User: The target is a TetR family transcriptional regulator from Sandaracinus amylolyticus.

Target sequence: MVEMLEASRDALVATATRAVDREPLQGAPSYSRDDLAQMVDGFLHVLRERADARSDDAYEFYIDTVIPGLVAQGSSPESIVHGTVAWCARVMVLATRGLPHPDDTVELDWLAAFFAGYVRDIANSAFRAARK

Starting minibinder: MERPMERFLRRFFRLAGQDEEVKYEIAKYLVETLKEEVEITEEDKEFIERILADFFGPSPEGEERARKVMREL

Modelled complex:
């Protein structure tokens, strides 16, 4: 699964570009394609570290530093949750179309569990930061 | 037989439930985005309705939240 998503980097960047063109994140600056590509690379790095179970450093940095930073810049917790869930849904659509066989269910289950925790942890971080 | 997207959605929603207010936002935004990205058939609506009923639970409040999300489909 993670290898499939890494191989699909350009599709992920294109998906992110369409998403931003349709519904810009409230409180966020205008993102170039290069900015979105860096964000996608950061996401893939987090995904790889979690899949390999060697380090949670990138994941924890995103949850504990990046997300509170977005709140400090003026993003509402609701808009952060919205963007996160929308991203997860788009990645899920890509991942389910990129699996040619039904017997890849273990990796699909892993991704579903990763995103469920990802959304929960981001929401908790954003709402906690907003209360400060 | 279960399609890959159906398997993902069932597991995601089983694991995502925490705060009742955040649960509604999660379901609302996910369904909104799916509608934008894929064609939702009547079979898909029936599947999503069952998942949301389990996700929100059988209480009057849970049933109302599930109906609100289903109206977006």
């Amino acid at each position: 699964m993670v290898e499939m998503l890494e191989a699909s980097r350009d599709a992920l960047v294109a998906t992110a570009t369409r998403a931003v063109d349709r519904e810009p994140l409230q409180g966020a600056p205008s993102y170039s394609r290069d900015d979105l590509a860096q964000m996608v690379d950061g996401f893939l790095h987090v995904l790889r570290e979690r899949a390999d179970a060697r380090s949670d450093d990138a994941y924890e940095f995103y949850i504990d530093t990046v997300i509170p930073g977005l709140v400090a810049q003026g993003s509402s917790p609701e808009s952060i949750v919205h963007g996160t869930v929308a991203w997860c849904a788009r990645v899920m659509v890509l991942a389910t179309r990129g699996l040619p066989h039904p017997d890849d269910t273990v990796e699909l289950d892993w991704l579903a569990a990763f995103f469920a925790g990802y959304v929960r942890d981001i929401a908790n971080s954003a709402f906690r930061a907003a209360r400060k | 037989m279960e399609r890959p997207m159906e398997r993902f959605l069932r597991r995601f929603f089983r694991l995502a439930g925490q705060d009742e207010e955040v649960k509604y936002e999660i379901a609302k935004y996910l369904v909104e985005t799916l509608k934008e990205e894929v064609e939702i058939t009547e079979e898909d609506k029936e599947f999503i309705e069952r998942i949301l009923a389990d996700f929100f639970g059988p209480s009057p409040e849970g049933e109302e939240r599930a109906r609100k999300v289903m109206r977006e489909l």

Advisor: All structures and binding effects here are predictions from modelled interfaces, not measurements.

User: The binder's Phe8, in helix 1, touches target Met92, Leu108, Leu111, Ala112 and Phe115. How does p.Phe8Met affect recognition?

Advisor: Predicted recognition is essentially unchanged, so the starting design remains the reference. Methionine trades target Phe115 for Thr96, suggesting this hydrophobic patch needs no aromatic ring.

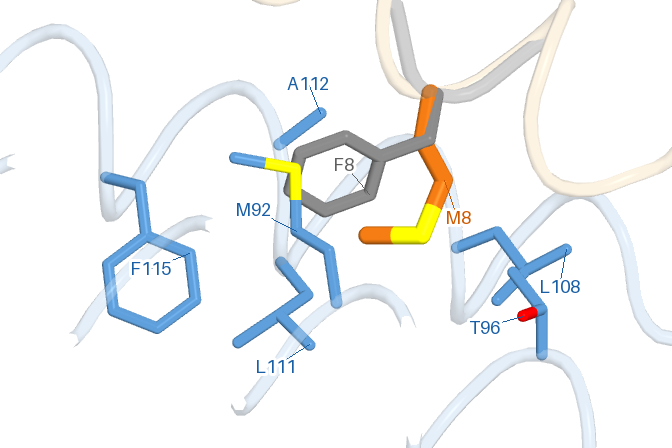
p.Phe8Met beside target Met92 and Phe115, with old side chains gray, new ones orange and target residues blue. Throughout, dashed lines are the polar contacts of just the one model drawn; only those that persist from model to model count as bonds in the text.

User: Phe12 contacts target Phe115, Ala116 and Val119, while Glu37, in helix 2, forms salt bridges with target Arg18 and Arg90. How would p.Phe12Leu + p.Glu37Arg compare?

Advisor: Predicted affinity is far lower, with no reliable placement. Shrinking a hydrophobic contact or facing arginines with another positive charge could each be responsible.

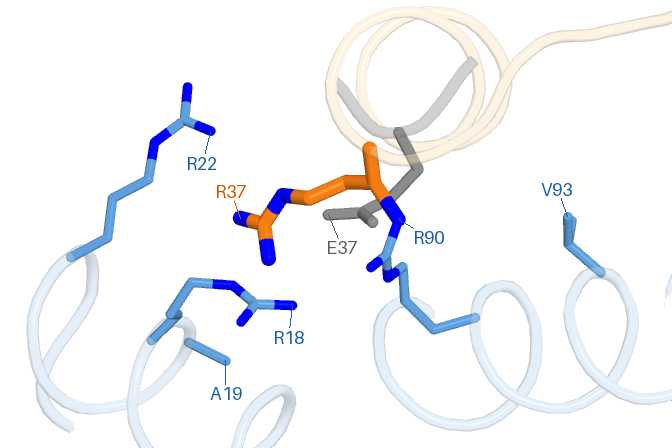
p.Glu37Arg near target Arg18 and Arg90.

User: Arg11 touches target Asp109 and Ala112, hydrogen-bonding to the former's backbone. Does p.Arg11Phe weaken binding?

Advisor: Yes, greatly, the predictions say, and the binding arrangement becomes uncertain. Phenylalanine cannot donate that hydrogen bond and probably suits an acidic neighbor poorly.

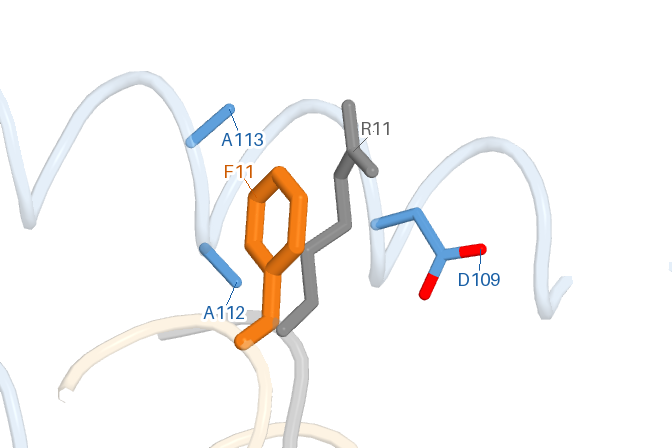
p.Arg11Phe near target Asp109 and Ala112.

User: Returning to Phe8 and its hydrophobic patch, what does p.Phe8Arg do to recognition?

Advisor: Predicted recognition suffers badly, and no dependable complex emerges. Burying a charge among nonpolar side chains is probably costly.

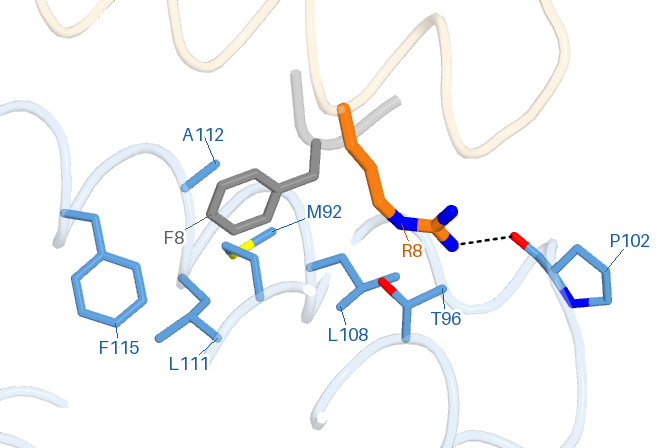
p.Phe8Arg among target Met92, Leu108 and Leu111.

User: Imagine p.Arg11Gln + p.Phe12Tyr, changing the residues against target Asp109 and Phe115. How would affinity compare?

Advisor: It is predicted to be much lower, with the binder's position unresolved. The lost charge or a hydroxyl in nonpolar surroundings might explain it.

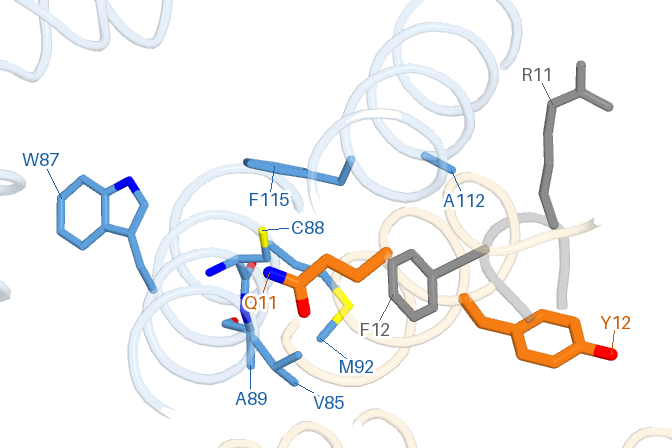
p.Arg11Gln + p.Phe12Tyr laid onto the reference pose, near target Ala112 and Phe115.

User: Does p.Phe8Tyr + p.Ala16Tyr weaken binding? Phe8 occupies the hydrophobic patch, and loop residue Ala16 only grazes target Ala116.

Advisor: Yes, predicted binding is far weaker, without a trustworthy structure. A buried hydroxyl at position 8 or crowding at 16 could be the cause.

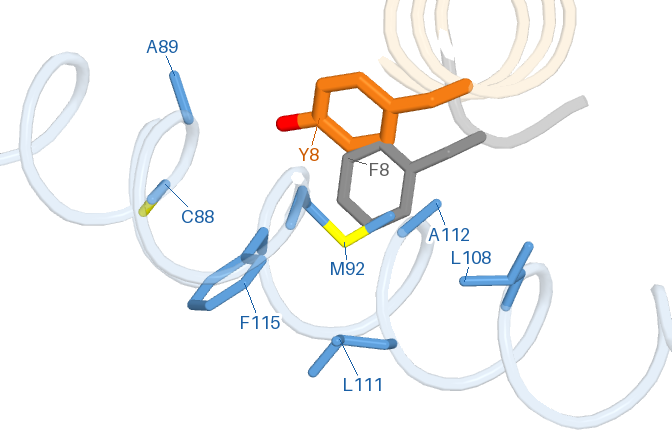
p.Phe8Tyr near target Met92, Leu111 and Phe115.

User: Tyr29, in helix 2, lies against target Val81, His82 and Val85. How does p.Tyr29Ile affect recognition?

Advisor: Predicted recognition drops sharply. Isoleucine keeps target His82 and Val85 and gains Ala86, but loses Val81. The broad ring probably covers this surface better.

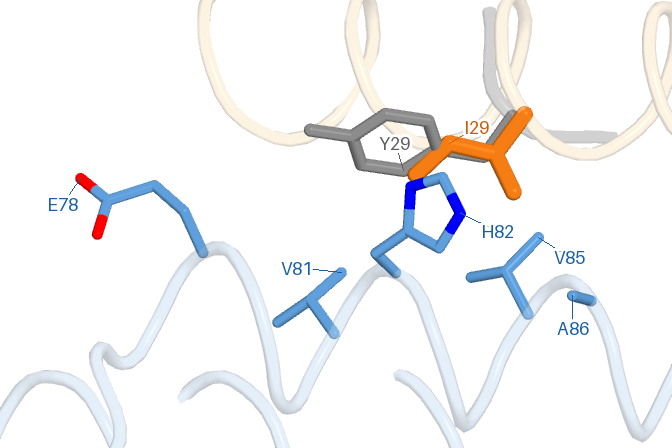
p.Tyr29Ile near target Val81, His82 and Val85.

User: Glu36 forms a salt bridge with target Arg90. How would p.Glu36Arg compare with the reference?

Advisor: Its predicted affinity is far lower. The arginine pairs with target Glu23 but sits near Arg22 and Arg90, and binder Glu37 loses its bridge to target Arg18. Repulsion likely outweighs the new pairing.

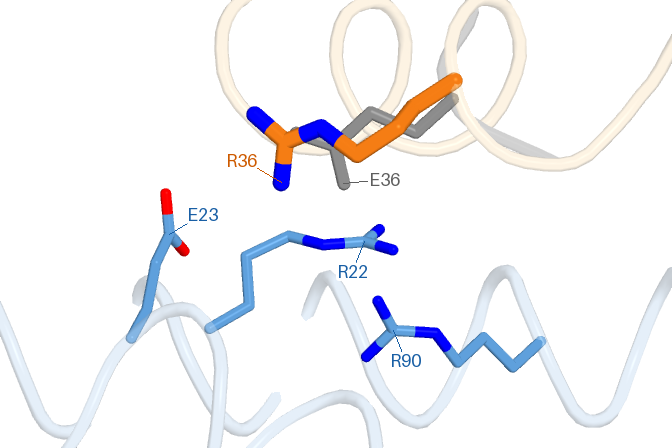
p.Glu36Arg among target Arg22, Glu23 and Arg90.

User: Ile26, in helix 2, touches target Val119. Does p.Ile26Leu weaken binding?

Advisor: Yes, markedly in the predictions, which find no convincing placement. The two side chains are isomers, so branching may matter, though the contacts cannot show how.

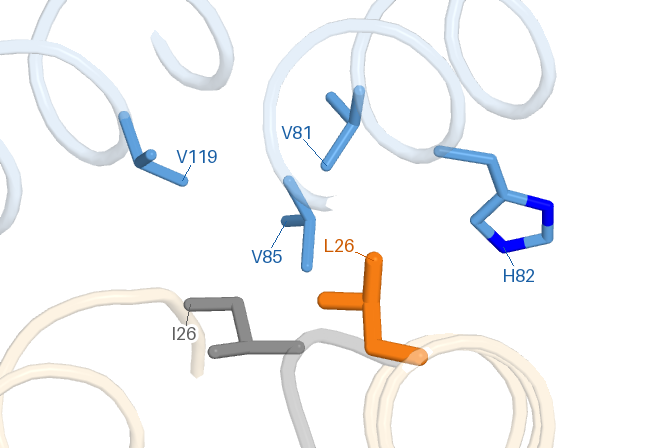
p.Ile26Leu near target Val85 and Val119.

User: How does p.Arg11Val + p.Ile26Phe affect recognition, given those residues' contacts with target Asp109 and Val119?

Advisor: Predicted recognition is much poorer, and the complex is uncertain. Both positions have already proved sensitive alone, so either mutation could account for it.

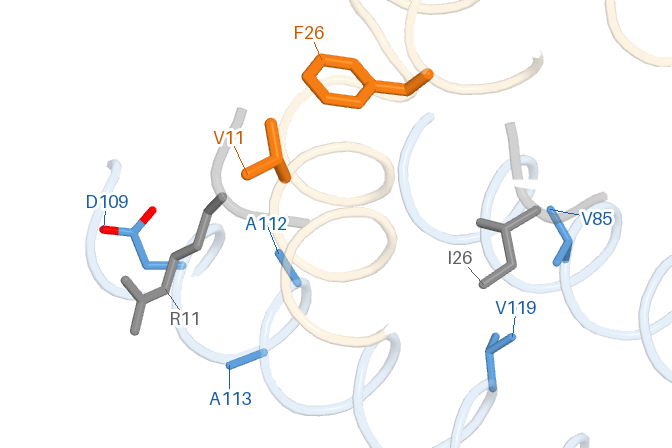
p.Arg11Val + p.Ile26Phe near target Asp109 and Val119.

User: Met5, in helix 1, rests on target Met92. Where would p.Met5Leu leave affinity?

Advisor: Lower than the reference, by prediction. Leucine retains that contact, while binder Glu37 loses its bridge to target Arg18. The local contacts offer no clear explanation.

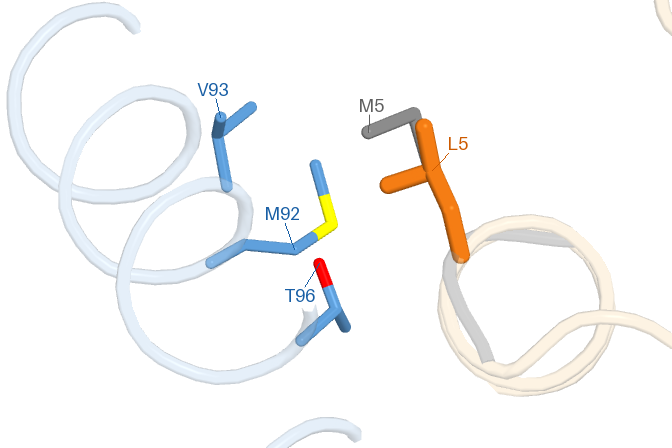
p.Met5Leu near target Met92 and Val93.

User: Does p.Glu37Gln, at the residue bridging target Arg18 and Arg90, weaken binding?

Advisor: Yes, predicted binding falls steeply, leaving no reliable pose. Glutamine keeps roughly the same shape, so the negative charge is probably what matters.

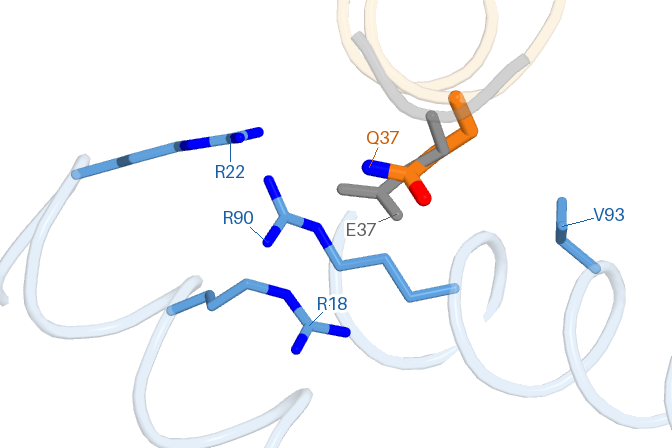
p.Glu37Gln near target Arg18 and Arg90.

User: Pro4, early in helix 1, touches target Thr96. What does p.Pro4Ile do to recognition?

Advisor: Predicted recognition suffers heavily. Isoleucine additionally reaches target Pro102 and Leu108, but binder Phe8 loses target Leu108 and Leu111, and the Glu37 bridge to target Arg18 disappears. The added bulk may displace more useful contacts.

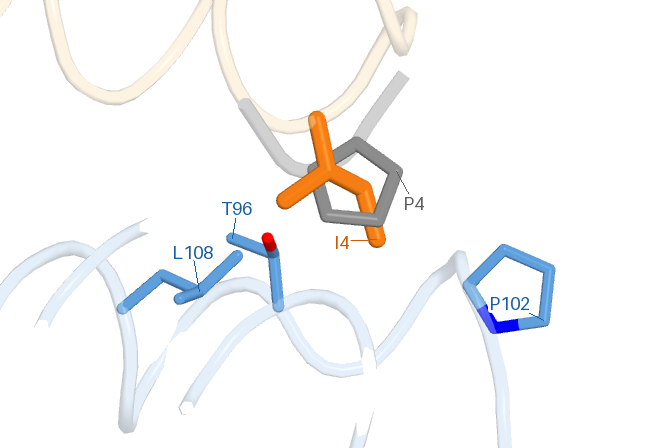
p.Pro4Ile near target Thr96, Pro102 and Leu108.

User: Met5 contacts target Met92, and loop residue Gln18 contacts target Arg120. How would p.Met5Gln + p.Gln18Asp compare?

Advisor: Predicted affinity is far lower, with no dependable arrangement. Polarity at position 5 or shorter reach at 18 might be responsible.

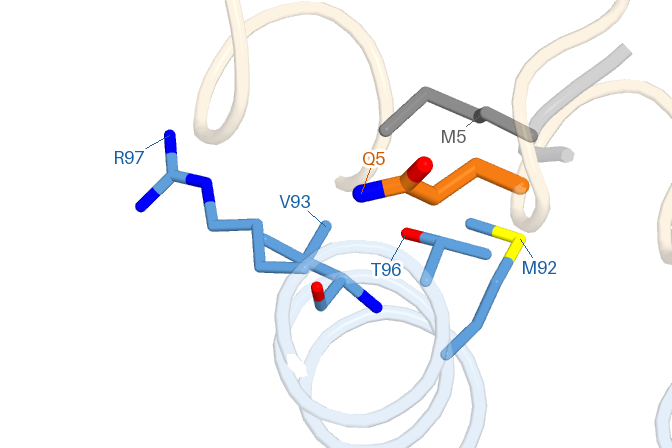
p.Met5Gln laid onto the reference pose, near target Met92 and Val93.

User: Glu2 has no steady target contact, while Arg7 touches target Thr105 and forms a salt bridge with Asp109. Does p.Glu2Thr + p.Arg7His weaken binding?

Advisor: No, predicted binding is stronger, and this becomes the reference. His7 keeps both neighbors, now hydrogen-bonding to target Asp109, while Thr2 makes no steady contact. Binder Pro4 gains target Pro102, Met5 gains Val93, and Gln18 bonds to the Arg120 backbone, although binder Phe8 loses target Leu108 and Arg11 loses Asp109. Helix 1 may settle better, but neither mutation can be credited alone.

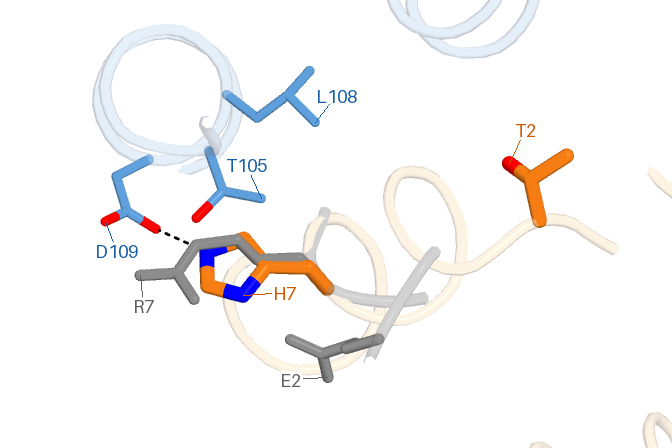
p.Glu2Thr + p.Arg7His, with target Thr105, Leu108 and Asp109.

User: Arg11 now touches target Ala112, and Leu30, in helix 2, touches target Val85. How does p.Arg11Ala + p.Leu30Val affect recognition?

Advisor: Predicted recognition suffers, so neither is kept. Ala11 only brushes target Asp109 and Ala112. Val30 retains target Val85, but binder Ile26 loses it. The smaller side chains probably leave looser packing.

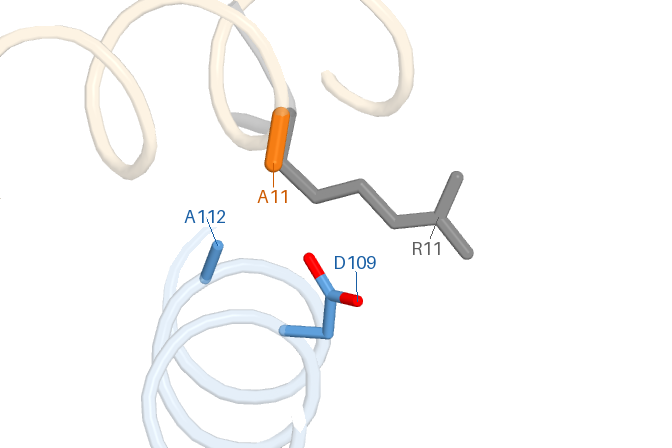
p.Arg11Ala near target Asp109 and Ala112.

User: Imagine p.Phe8Ile + p.Leu30Phe. Phe8 currently touches target Met92, Leu111, Ala112 and Phe115, and Leu30 touches target Val85. How would affinity compare?

Advisor: Predicted affinity is higher, making this the reference. Ile8 exchanges target Phe115 for Leu108, and Phe30 spreads from Val85 to Ala89 and Met92. Binder Phe12 also gains target Met92, and Arg11 regains Asp109. Redistributing hydrophobic bulk plausibly improves the fit, though the mutations' shares are unknown.

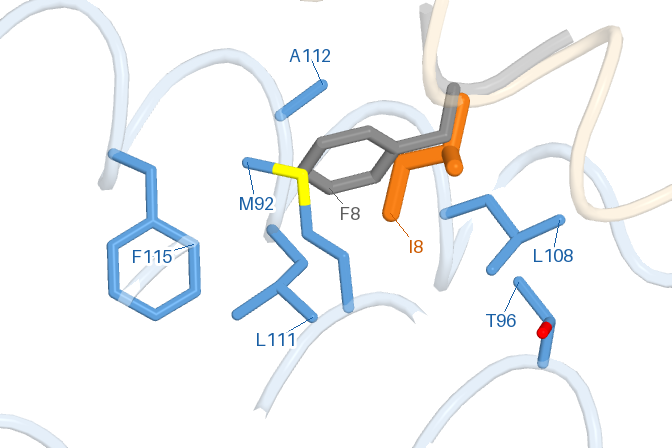
p.Phe8Ile among target Met92, Leu108, Leu111 and Ala112.

User: Ile26 touches target Val85 and Val119, and Phe30 covers target Val85, Ala89 and Met92. Does p.Ile26Tyr + p.Phe30Trp weaken binding?

Advisor: Yes, predicted binding is far weaker, and the reference stands. Tyr26 adds target Val81, but Trp30 loses Val85. Binder Phe12 loses target Val119, Thr33 loses Ala86, and Glu37 swaps its Arg18 bridge for Arg97. The larger rings may push helix 2 out of place.

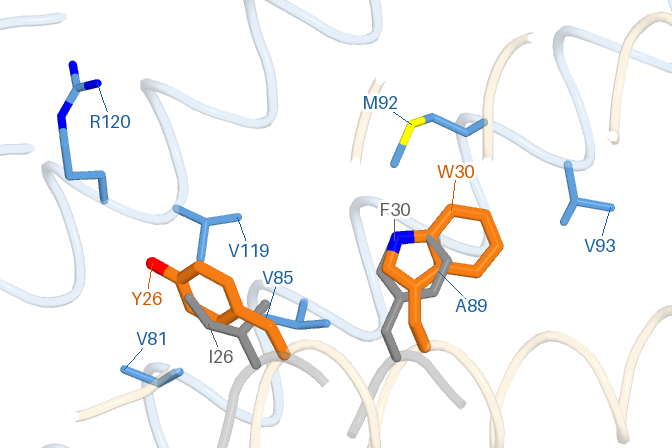
p.Ile26Tyr + p.Phe30Trp near target Val85, Met92 and Val119.

User: Glu25, in helix 2, only skims target Val81. How does p.Glu25Leu affect recognition?

Advisor: Predicted recognition improves, and the mutation is kept. Leucine lightly touches target Glu78, Val81 and Phe127, and binder Glu32 regains a hydrogen bond to target His82. Such faint contacts explain little, though removing a negative charge near target Glu78 may help.

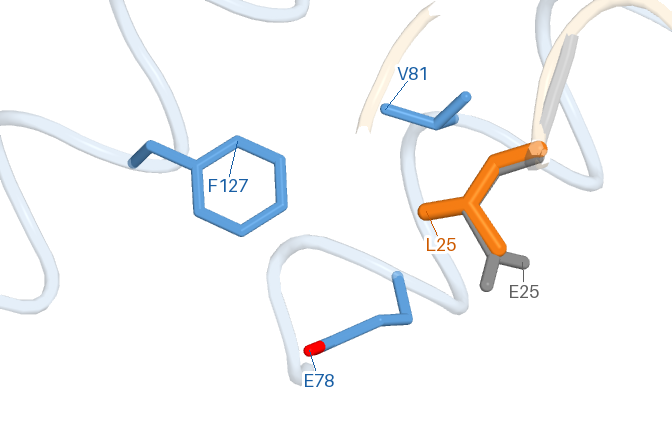
p.Glu25Leu near target Glu78, Val81 and Phe127.

User: Which design is best overall?

Advisor: The one carrying p.Glu2Thr + p.Arg7His + p.Phe8Ile + p.Glu25Leu + p.Leu30Phe. It is predicted to bind far better than the start, with a confidently modelled interface.

Final sequence: MTRPMEHILRRFFRLAGQDEEVKYLIAKYFVETLKEEVEITEEDKEFIERILADFFGPSPEGEERARKVMREL

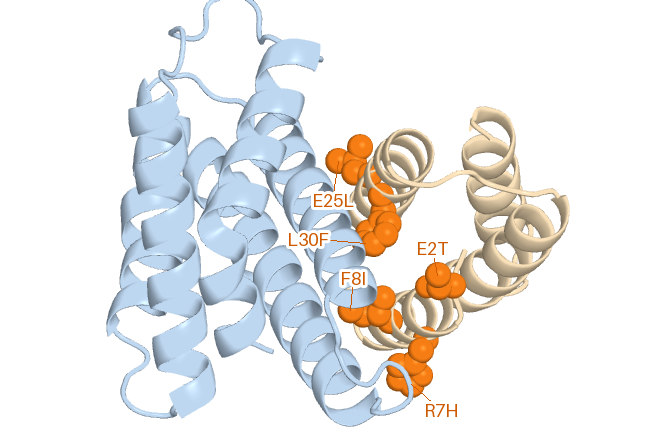
The final complex, with the target pale blue, the binder pale orange and mutated side chains as orange spheres.

User: What does this target want from a binder?

Advisor: The predictions favor a closely fitted hydrophobic center: binder Met5, Ile8, Phe12 and Phe30 around target Met92, with Ile26 and Tyr29 beside target Val85. Position 8 accepts several nonpolar shapes, whereas 5, 26 and 29 resist the replacements tried.

Around that center, they favor acidic binder residues at 36 and 37 facing target Arg90 and Arg18, and His7 and Arg11 facing target Asp109. At the binder's edges, they prefer compact proline at 4 and leucine over glutamate at 25.

They disfavor burying charge at 8, replacing Arg11, removing or reversing the charges facing the target's arginines, and enlarging 26 and 30 together. Extra contacts at one position can cost more useful ones elsewhere.